Designing a nanobody against a Rhizobium histidine kinase

An arginine stands on one helix of the target, offering a charged tip for salt bridges and a long stem for packing. The target is a histidine kinase, or possibly one domain of it, from an unclassified Rhizobium, and the binder is a nanobody. Every structure and outcome here comes from computational prediction of the interface, not from measurement.

Target: MSETNEFISEVTKAAHQLQTLGQDEAHHLILRSVTEIRTMRALVGIPANSNHDAVFDLLKIATSATRQTPGDLARALLMAADMMRTLDMVIDSRAAICLTGTCQSK

Starting nanobody: QVQLVESGGRLVQTGGSLRLSCAASGDIFSIKLMGWFRQAPGKEREFVAAIFRTGPDTYYADSVAGRFTISRDNAKNTVALQMNSLKPEDTAIYYCAAIAESPDGRYHVYWGQGTQVTVSS

Predicted structure:
């Protein structure tokens, strides 16, 4: 299990603790997720999408001055986990992708 | 701790251009990402643009894409927002923000005091 997979599990677990999830803890995990998503995108060679990137939604939630419900925070954490999980699947499949010649240029 | 100071906000005409600047000081090496948010009268603060401390990665809100450009100068620990083709709906207080990781691994957001941009018809 990679350090990334451990973090994805941590984010997923936090999302399921709606009643005890503090806003500061949720914001911390969301902000770290933004940096992890950037790192994982660089590993797979996916350029940042400046116009329609779900990272905007994560940043908006984690930087909001207004109160968010535990449900809103949980949905953001699950979205972050899903984005990271999807990227991790691509990274884990790199041997098959590299055999087809799709991942070596980065 | 990170301190942020914005500058450059002023009154401009529709179609004009303006460049905002934000200087960071304090624990500047803890910064992962800097960006700009804005708050128009009677509205919630909204994301405008962000740039990572390293690499070419930039992010823009749909409402400003193609008109605004965020850039950074790591030697001076500044970010800038070049705003072209300004519209009255761009009128807002513009806030600089930094996302930083403290030594204990916790992520924090730091805010500047804001700089007023007014676009007249």
């Amino acid at each position: 299990m990679s350090e990334t997979n451990e973090f994805i599990s941590e984010v997923t677990k936090a999302a399921h603790q709606l009643q005890t999830l503090g806003q500061d803890e949720a914001h911390h995990l969301i902000l770290r997720s933004v940096t992890e998503i950037r790192t994982m995108r660089a590993l797979v060679g996916i350029p940042a999408n400046s116009n329609h990137d779900a990272v905007f939604d994560l940043l908006k939630i984690a930087t909001s001055a207004t109160r968010q419900t535990p449900g809103d925070l949980a949905r953001a954490l699950l979205m972050a986990a899903d984005m990271m999980r999807t990227l991790d699947m691509v990274i884990d499949s790199r041997a098959a992708i590299c055999l087809t010649g799709t991942c070596q240029s980065k | 701790q990170v301190q942020l100071v914005e500058s450059g906000g002023r009154l401009v005409q529709t179609g004009g251009s303006l460049r905002l600047s934000c200087a960071a000081s304090g624990d500047i090496f803890s910064i992962k990402l800097m960006g700009w948010f804005r708050q128009a009268p009677g509205k919630e603060r909204e994301f405008v643009a962000a740039i990572f401390r390293t690499g070419p990665d930039t992010y823009y809100a749909d409402s400003v894409a193609g008109r605004f450009t965020i850039s950074r100068d790591n030697a001076k620990n500044t970010v800038a927002l070049q705003m072209n083709s300004l519209k009255p709906e761009d009128t807002a207080i513009y806030y600089c923000a930094a996302i930083a990781e403290s030594p204990d691994g916790r992520y924090h957001v730091y805010w500047g005091q804001g700089t007023q941009v007014t676009v007249s018809s």

Numbering is sequential along each chain, rather than by an antibody scheme. Residues belong to the binder unless marked as the target's. Each mutant is built on and compared with the incumbent, the best design so far.

1. What does D57S/Y59M/R106S/Y107L do? In CDR2, D57 forms a salt bridge with target R38, and Y59 rests on target D53, V55 and F56. In CDR3, R106 pairs with target E25, while Y107 lies across target H28, L31, R32 and T35. Result: predicted affinity falls sharply, and no reliable pose emerges. Removing two salt bridges and two rings together probably leaves too few anchors.

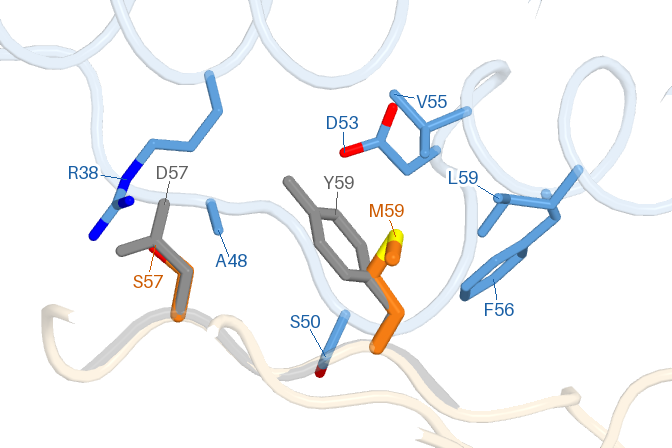
Y59M and D57S, overlaid on the incumbent's pose near target R38 and F56, with old side chains gray, new ones orange and target residues blue. Dashes in these pictures mark polar contacts in a single prediction; only those that persist from model to model count as bonds in the text.

2. How does K32G/L33F/Y59R/Y107N fare? Besides both tyrosines, it replaces CDR1's K32 and L33, which touch target T35 and L59 respectively. Result: the calculation strongly disfavors it and cannot place it with confidence. Losing the rings may again matter, though no substitution is isolated.

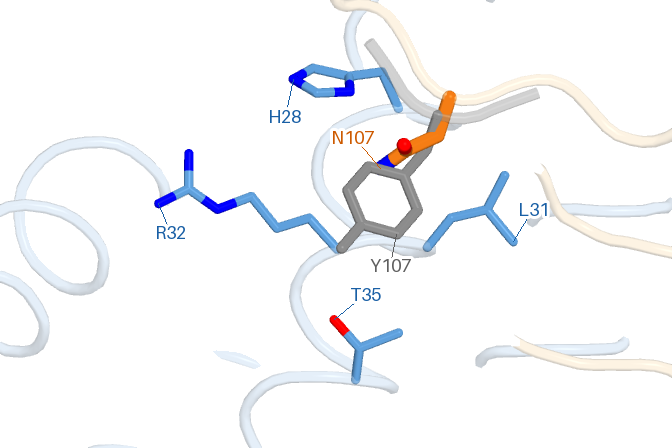
Y107N, overlaid on the incumbent's pose beside target H28, L31, R32 and T35.

3. What about R106W alone? The arginine bridges to target E25 and leans on target H28. Result: predicted affinity rises, and this becomes the incumbent. W106 covers target D24, E25 and H28, suggesting that a broad ring is worth more here than the salt bridge. Elsewhere, D62 reaches target N51, Y59 leaves target D53, and Y107 loses its hydrogen bond to target T35.

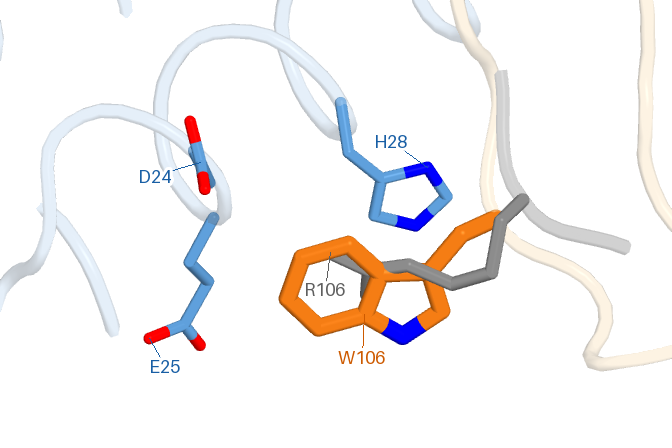
R106W beside target D24, E25 and H28.

4. What follows from K32H/F52W? K32 touches target T35, and F52 in CDR2 sits against target T35 and R38. Result: the mutant is predicted to bind more tightly, and both substitutions are kept. H32 still meets target T35, while W52 adds target V34. The larger ring may fill the surface better, but the histidine could also contribute.

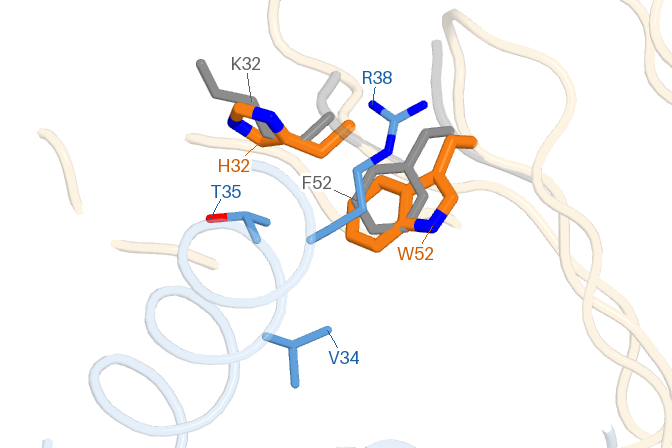
F52W and K32H near target V34, T35 and R38.

5. How does W52D/G55S/G105Y/W106I compare? The glycines only graze target R38 and H28 respectively; W52 covers target V34, T35 and R38, and W106 covers target D24, E25 and H28. Result: it is a far poorer predicted binder, without a dependable pose. Stripping out both tryptophans is a plausible cause, as is restricting the glycines' flexible backbones.

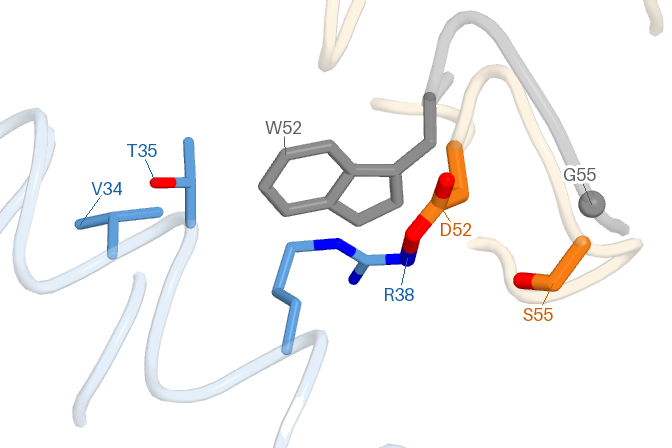
W52D and G55S near target V34, T35 and R38.

6. What does A50P/Y107W bring? A50 in CDR2 has no lasting contact, while Y107 spans target H28, L31, R32 and T35 and hydrogen-bonds to that histidine through its backbone. Result: the pair is predicted to diminish binding. W107 keeps the tyrosine's contacts, P50 reaches target F56, and H32 loses target T35. These changes do not clearly explain the decline.

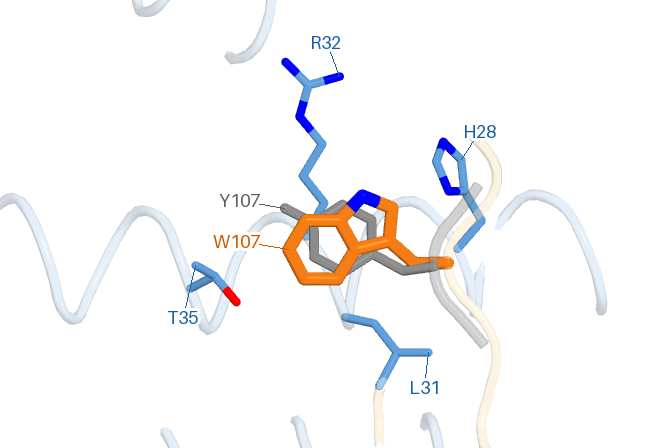
Y107W against target H28, L31, R32 and T35.

7. What happens with W52F/T54I/W106R/Y107F? It returns the tryptophans facing target R38 and H28 to their starting residues, replaces T54, whose backbone bonds to target R38, and removes Y107's hydroxyl. Result: predicted affinity drops steeply, and the pose is uncertain. Undoing earlier gains probably contributes, but the other substitutions may too.

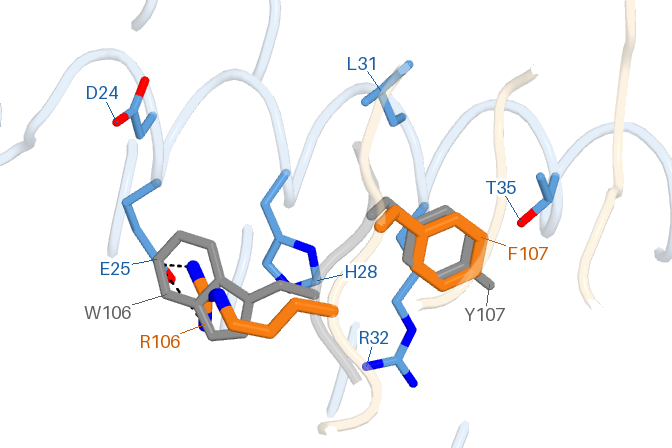
Y107F and W106R along the target stretch from D24 to T35.

8. Where does H32Q/W106Y/Y107F/V109D lead? H32 touches target T35, both CDR3 rings meet target H28, and V109 rests on target L31 and T63. Result: the mutant is predicted to bind much more weakly. Q32 and F107 preserve their contacts, Y106 gives up target D24 but hydrogen-bonds to target E25, and D109 hardly reaches the valine's partners. A charge beside the target's leucine may be costly.

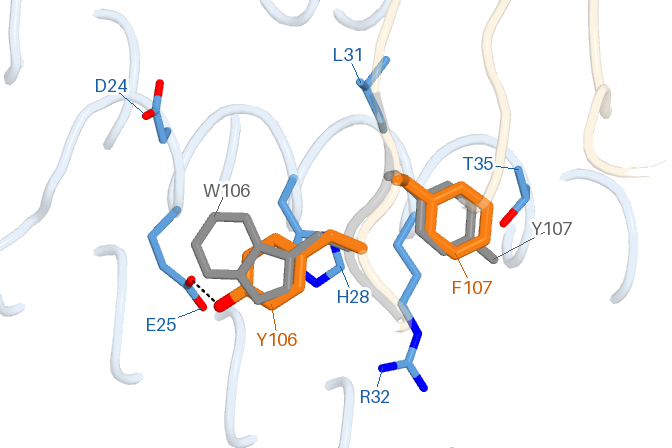
Y107F and W106Y near target E25, H28, L31 and T35.

9. What is the effect of D57E/Y107E? D57 pairs with target R38 and touches target A48; Y107 lies over target H28, L31, R32 and T35. Result: it is heavily disfavored by the calculation, which finds no convincing pose. D57E is conservative, so suspicion falls on exchanging a broad ring for a carboxylate.

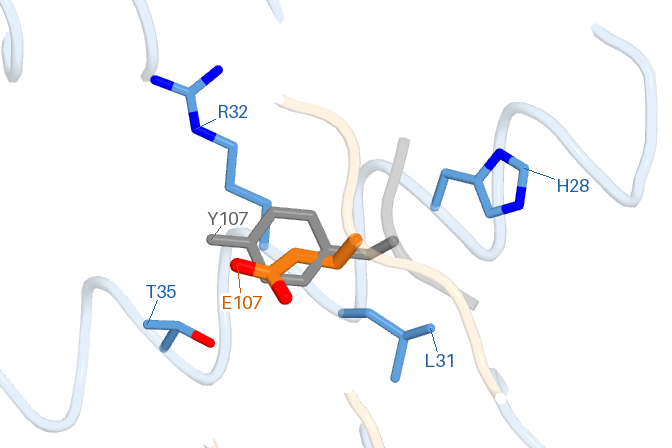
Y107E beside target H28, L31, R32 and T35.

10. And D57E/Y59P/G105R/W106F? D57 pairs with target R38, Y59 rests on target F56, G105 skims target H28, and W106 covers target D24, E25 and H28. Result: predicted affinity falls. E57 keeps the bridge but loses target A48, P59 still meets target F56, R105 adds no contact, and F106 misses target D24. Reduced ring coverage may be responsible, or proline may strain the backbone.

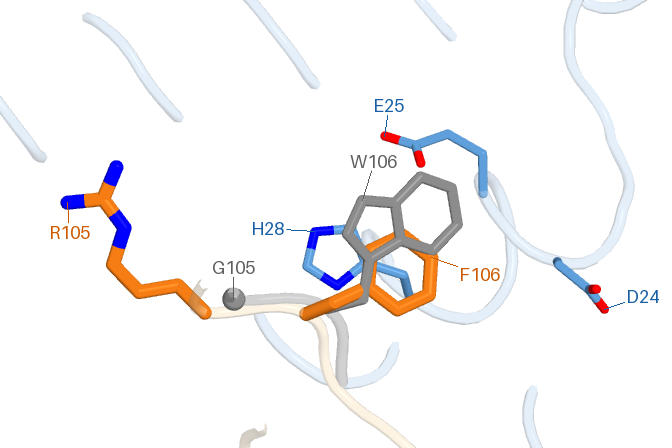
W106F and G105R near target D24, E25 and H28.

11. What does R53W change? This CDR2 arginine has no persistent contact with the target. Result: predicted affinity is about level, so the incumbent stays. W53 finds no partner either, and D57 slips off target A48. A large ring seems to offer little when it cannot reach the target.

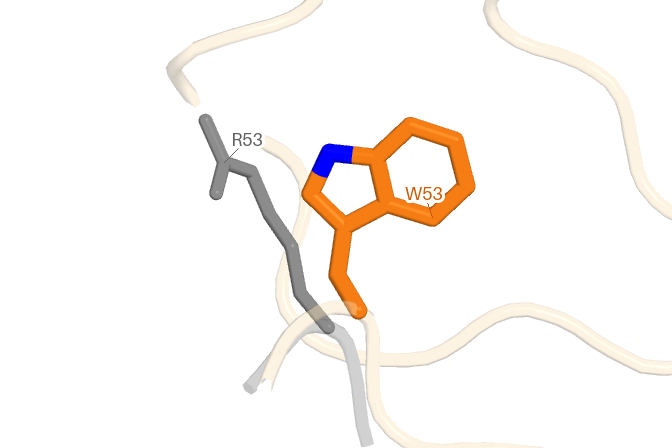
R53W, with no target residue near enough to draw.

12. How about R53W/T54D/D57E/H108S? R53 is out of contact, T54 and D57 both engage target R38, and H108 in CDR3 brushes target L31. Result: the calculation shows no clear preference, and nothing is kept. D54 and E57 both form salt bridges with target R38, while W53 and S108 add no contacts. The extra bridge may merely offset T54's lost backbone bond.

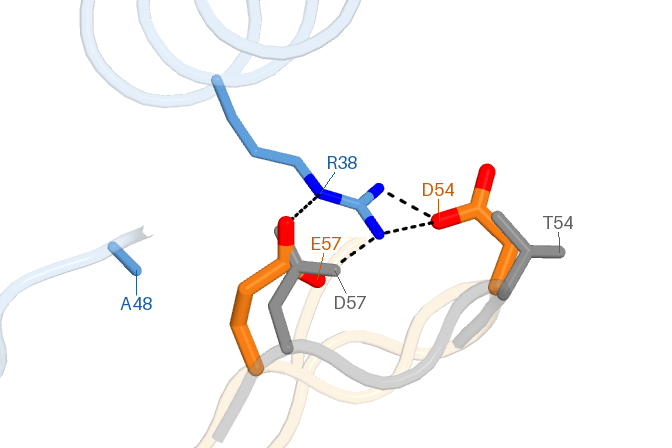
D57E and T54D near target R38 and A48.

13. Does D104S make a difference? This CDR3 aspartate holds no steady contact. Result: predicted binding is essentially unchanged, and the incumbent stands. S104 also stays clear of the target, so the charge here appears unimportant.

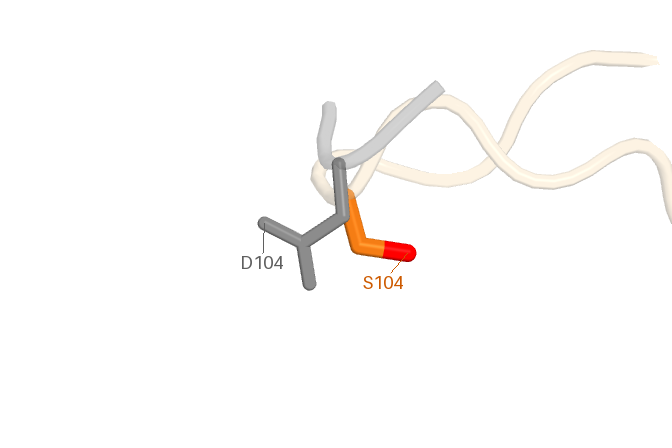
D104S, with no target residue close enough to show.

14. What comes of I99V? I99 in CDR3 presses on target L31. Result: the mutant is a comparable predicted binder and is not adopted. V99 keeps the contact, suggesting that either branched hydrophobic side chain suffices.

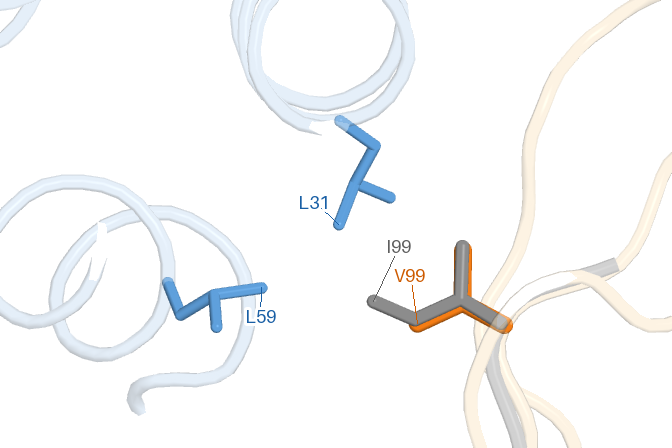
I99V near target L31 and L59.

15. How does L33I/A50P/Y107W/H108S perform? L33 touches target L59, A50 has no regular partner, Y107 spans target H28, L31, R32 and T35, and H108 grazes target L31. Result: the combination is predicted to boost binding and becomes the incumbent. W107 keeps the tyrosine's contacts, I33 and S108 touch only lightly, and P50 meets target F56 and L59. W52 shifts from target V34 and T35 to target V55 and L59, framework F47 gains target K60, and H32 leaves target T35. Since A50P/Y107W alone was disfavored, L33I, H108S or both apparently change how that pair fits, perhaps by allowing this repacking.

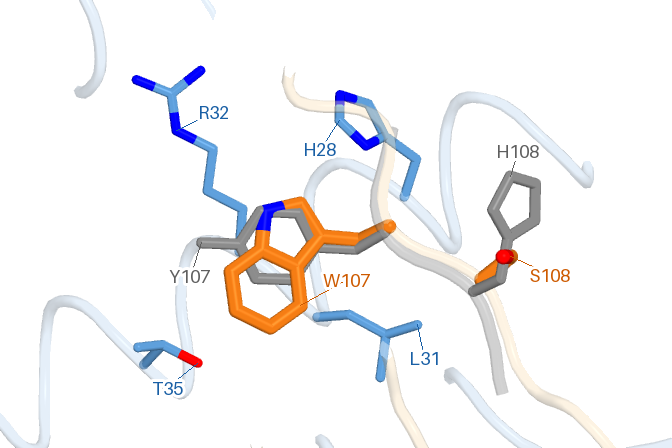
Y107W and H108S near target H28, L31, R32 and T35.

16. What does W52R do by itself? The tryptophan now lies against target R38, V55 and L59. Result: predicted affinity falls a long way. R52 only skims target R38, T39 and A42. Although H32, V109 and W111 regain contacts, T54 loses its bond to target R38, P50 loses target L59, and F47 loses target K60. Arginine probably fills this hydrophobic space poorly and repels the target's arginine.

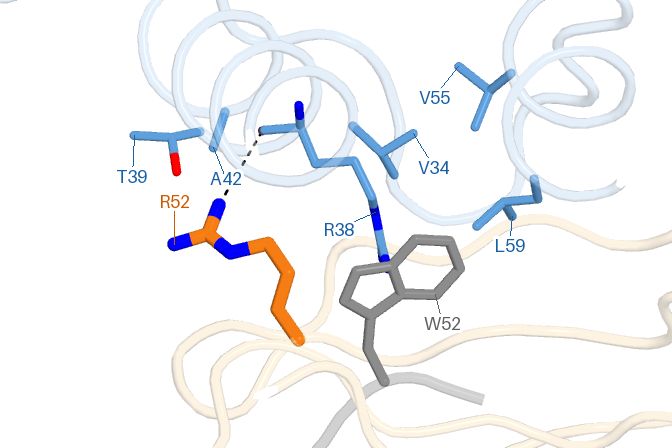
W52R near target R38, V55 and L59.

17. What about D57E alone? D57 bridges to target R38 and touches target A48. Result: predicted affinity holds roughly steady, and the incumbent remains. E57 keeps the bridge without target A48, while W52 trades target L59 for target V34. Either acid seems adequate, which supports Y107E as the main problem in mutant 9.

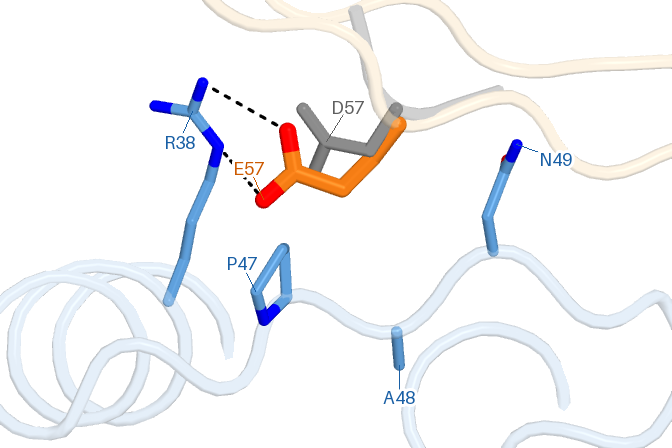
D57E near target R38 and A48.

18. What results from P50R/G55E/G105A/S108P? P50 sits on target F56 and L59, while G55, G105 and S108 lightly touch target R38, H28 and L31 respectively. Result: it is predicted to bind far more weakly, with no trustworthy pose. Arginine may be too large and polar for the proline's hydrophobic site, and the other substitutions could distort the loops.

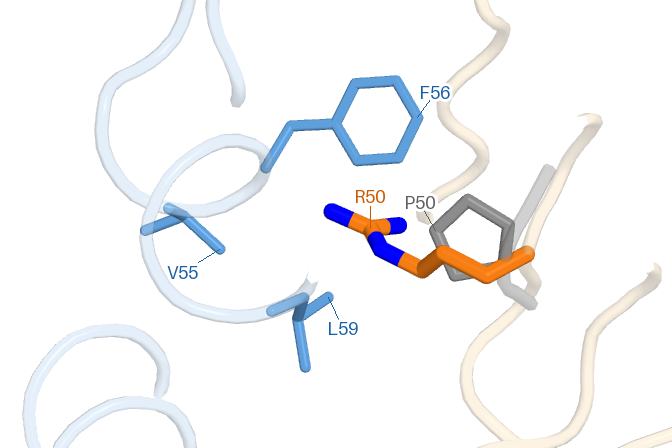
P50R, overlaid on the incumbent's pose near target V55, F56 and L59.

The best design is mutant 15, carrying K32H/L33I/A50P/F52W/R106W/Y107W/H108S. It has a confidently modelled interface and is a far better predicted binder than the starting nanobody.

Final nanobody: QVQLVESGGRLVQTGGSLRLSCAASGDIFSIHIMGWFRQAPGKEREFVAPIWRTGPDTYYADSVAGRFTISRDNAKNTVALQMNSLKPEDTAIYYCAAIAESPDGWWSVYWGQGTQVTVSS

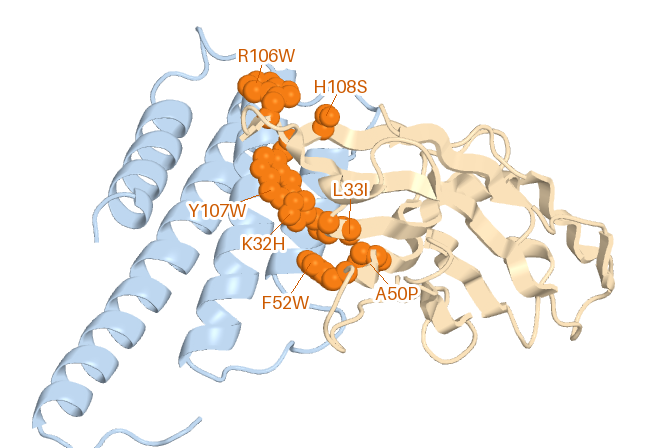
The final complex, with the target pale blue, the binder pale orange and side chains that differ from the start as orange spheres.

The predictions favor broad aromatic side chains against this target's helices. Position 106 prefers tryptophan to arginine over target E25 and H28. Position 107 takes tyrosine or, with suitable accompanying substitutions, tryptophan across target H28, L31, R32 and T35. Isoleucine or valine at 99 covers target L31.

Around target R38, the calculation favors tryptophan at 52 and accepts either acid at 57, with T54 supplying a backbone hydrogen bond. F47, P50, W52 and Y59 share the hydrophobic patch of target V55, F56 and L59. At the edges, Y59 hydrogen-bonds to target D53, the Y60 backbone bonds to target N51, and framework F37 rests on target T63.

The predictions argue against arginine at 52 and, less directly because other substitutions came along, against charges at 50, 107 or 109 and the removal of several rings at once. A second acid beside target R38, or changes at the noncontacting positions 53 and 104, bring no clear predicted gain.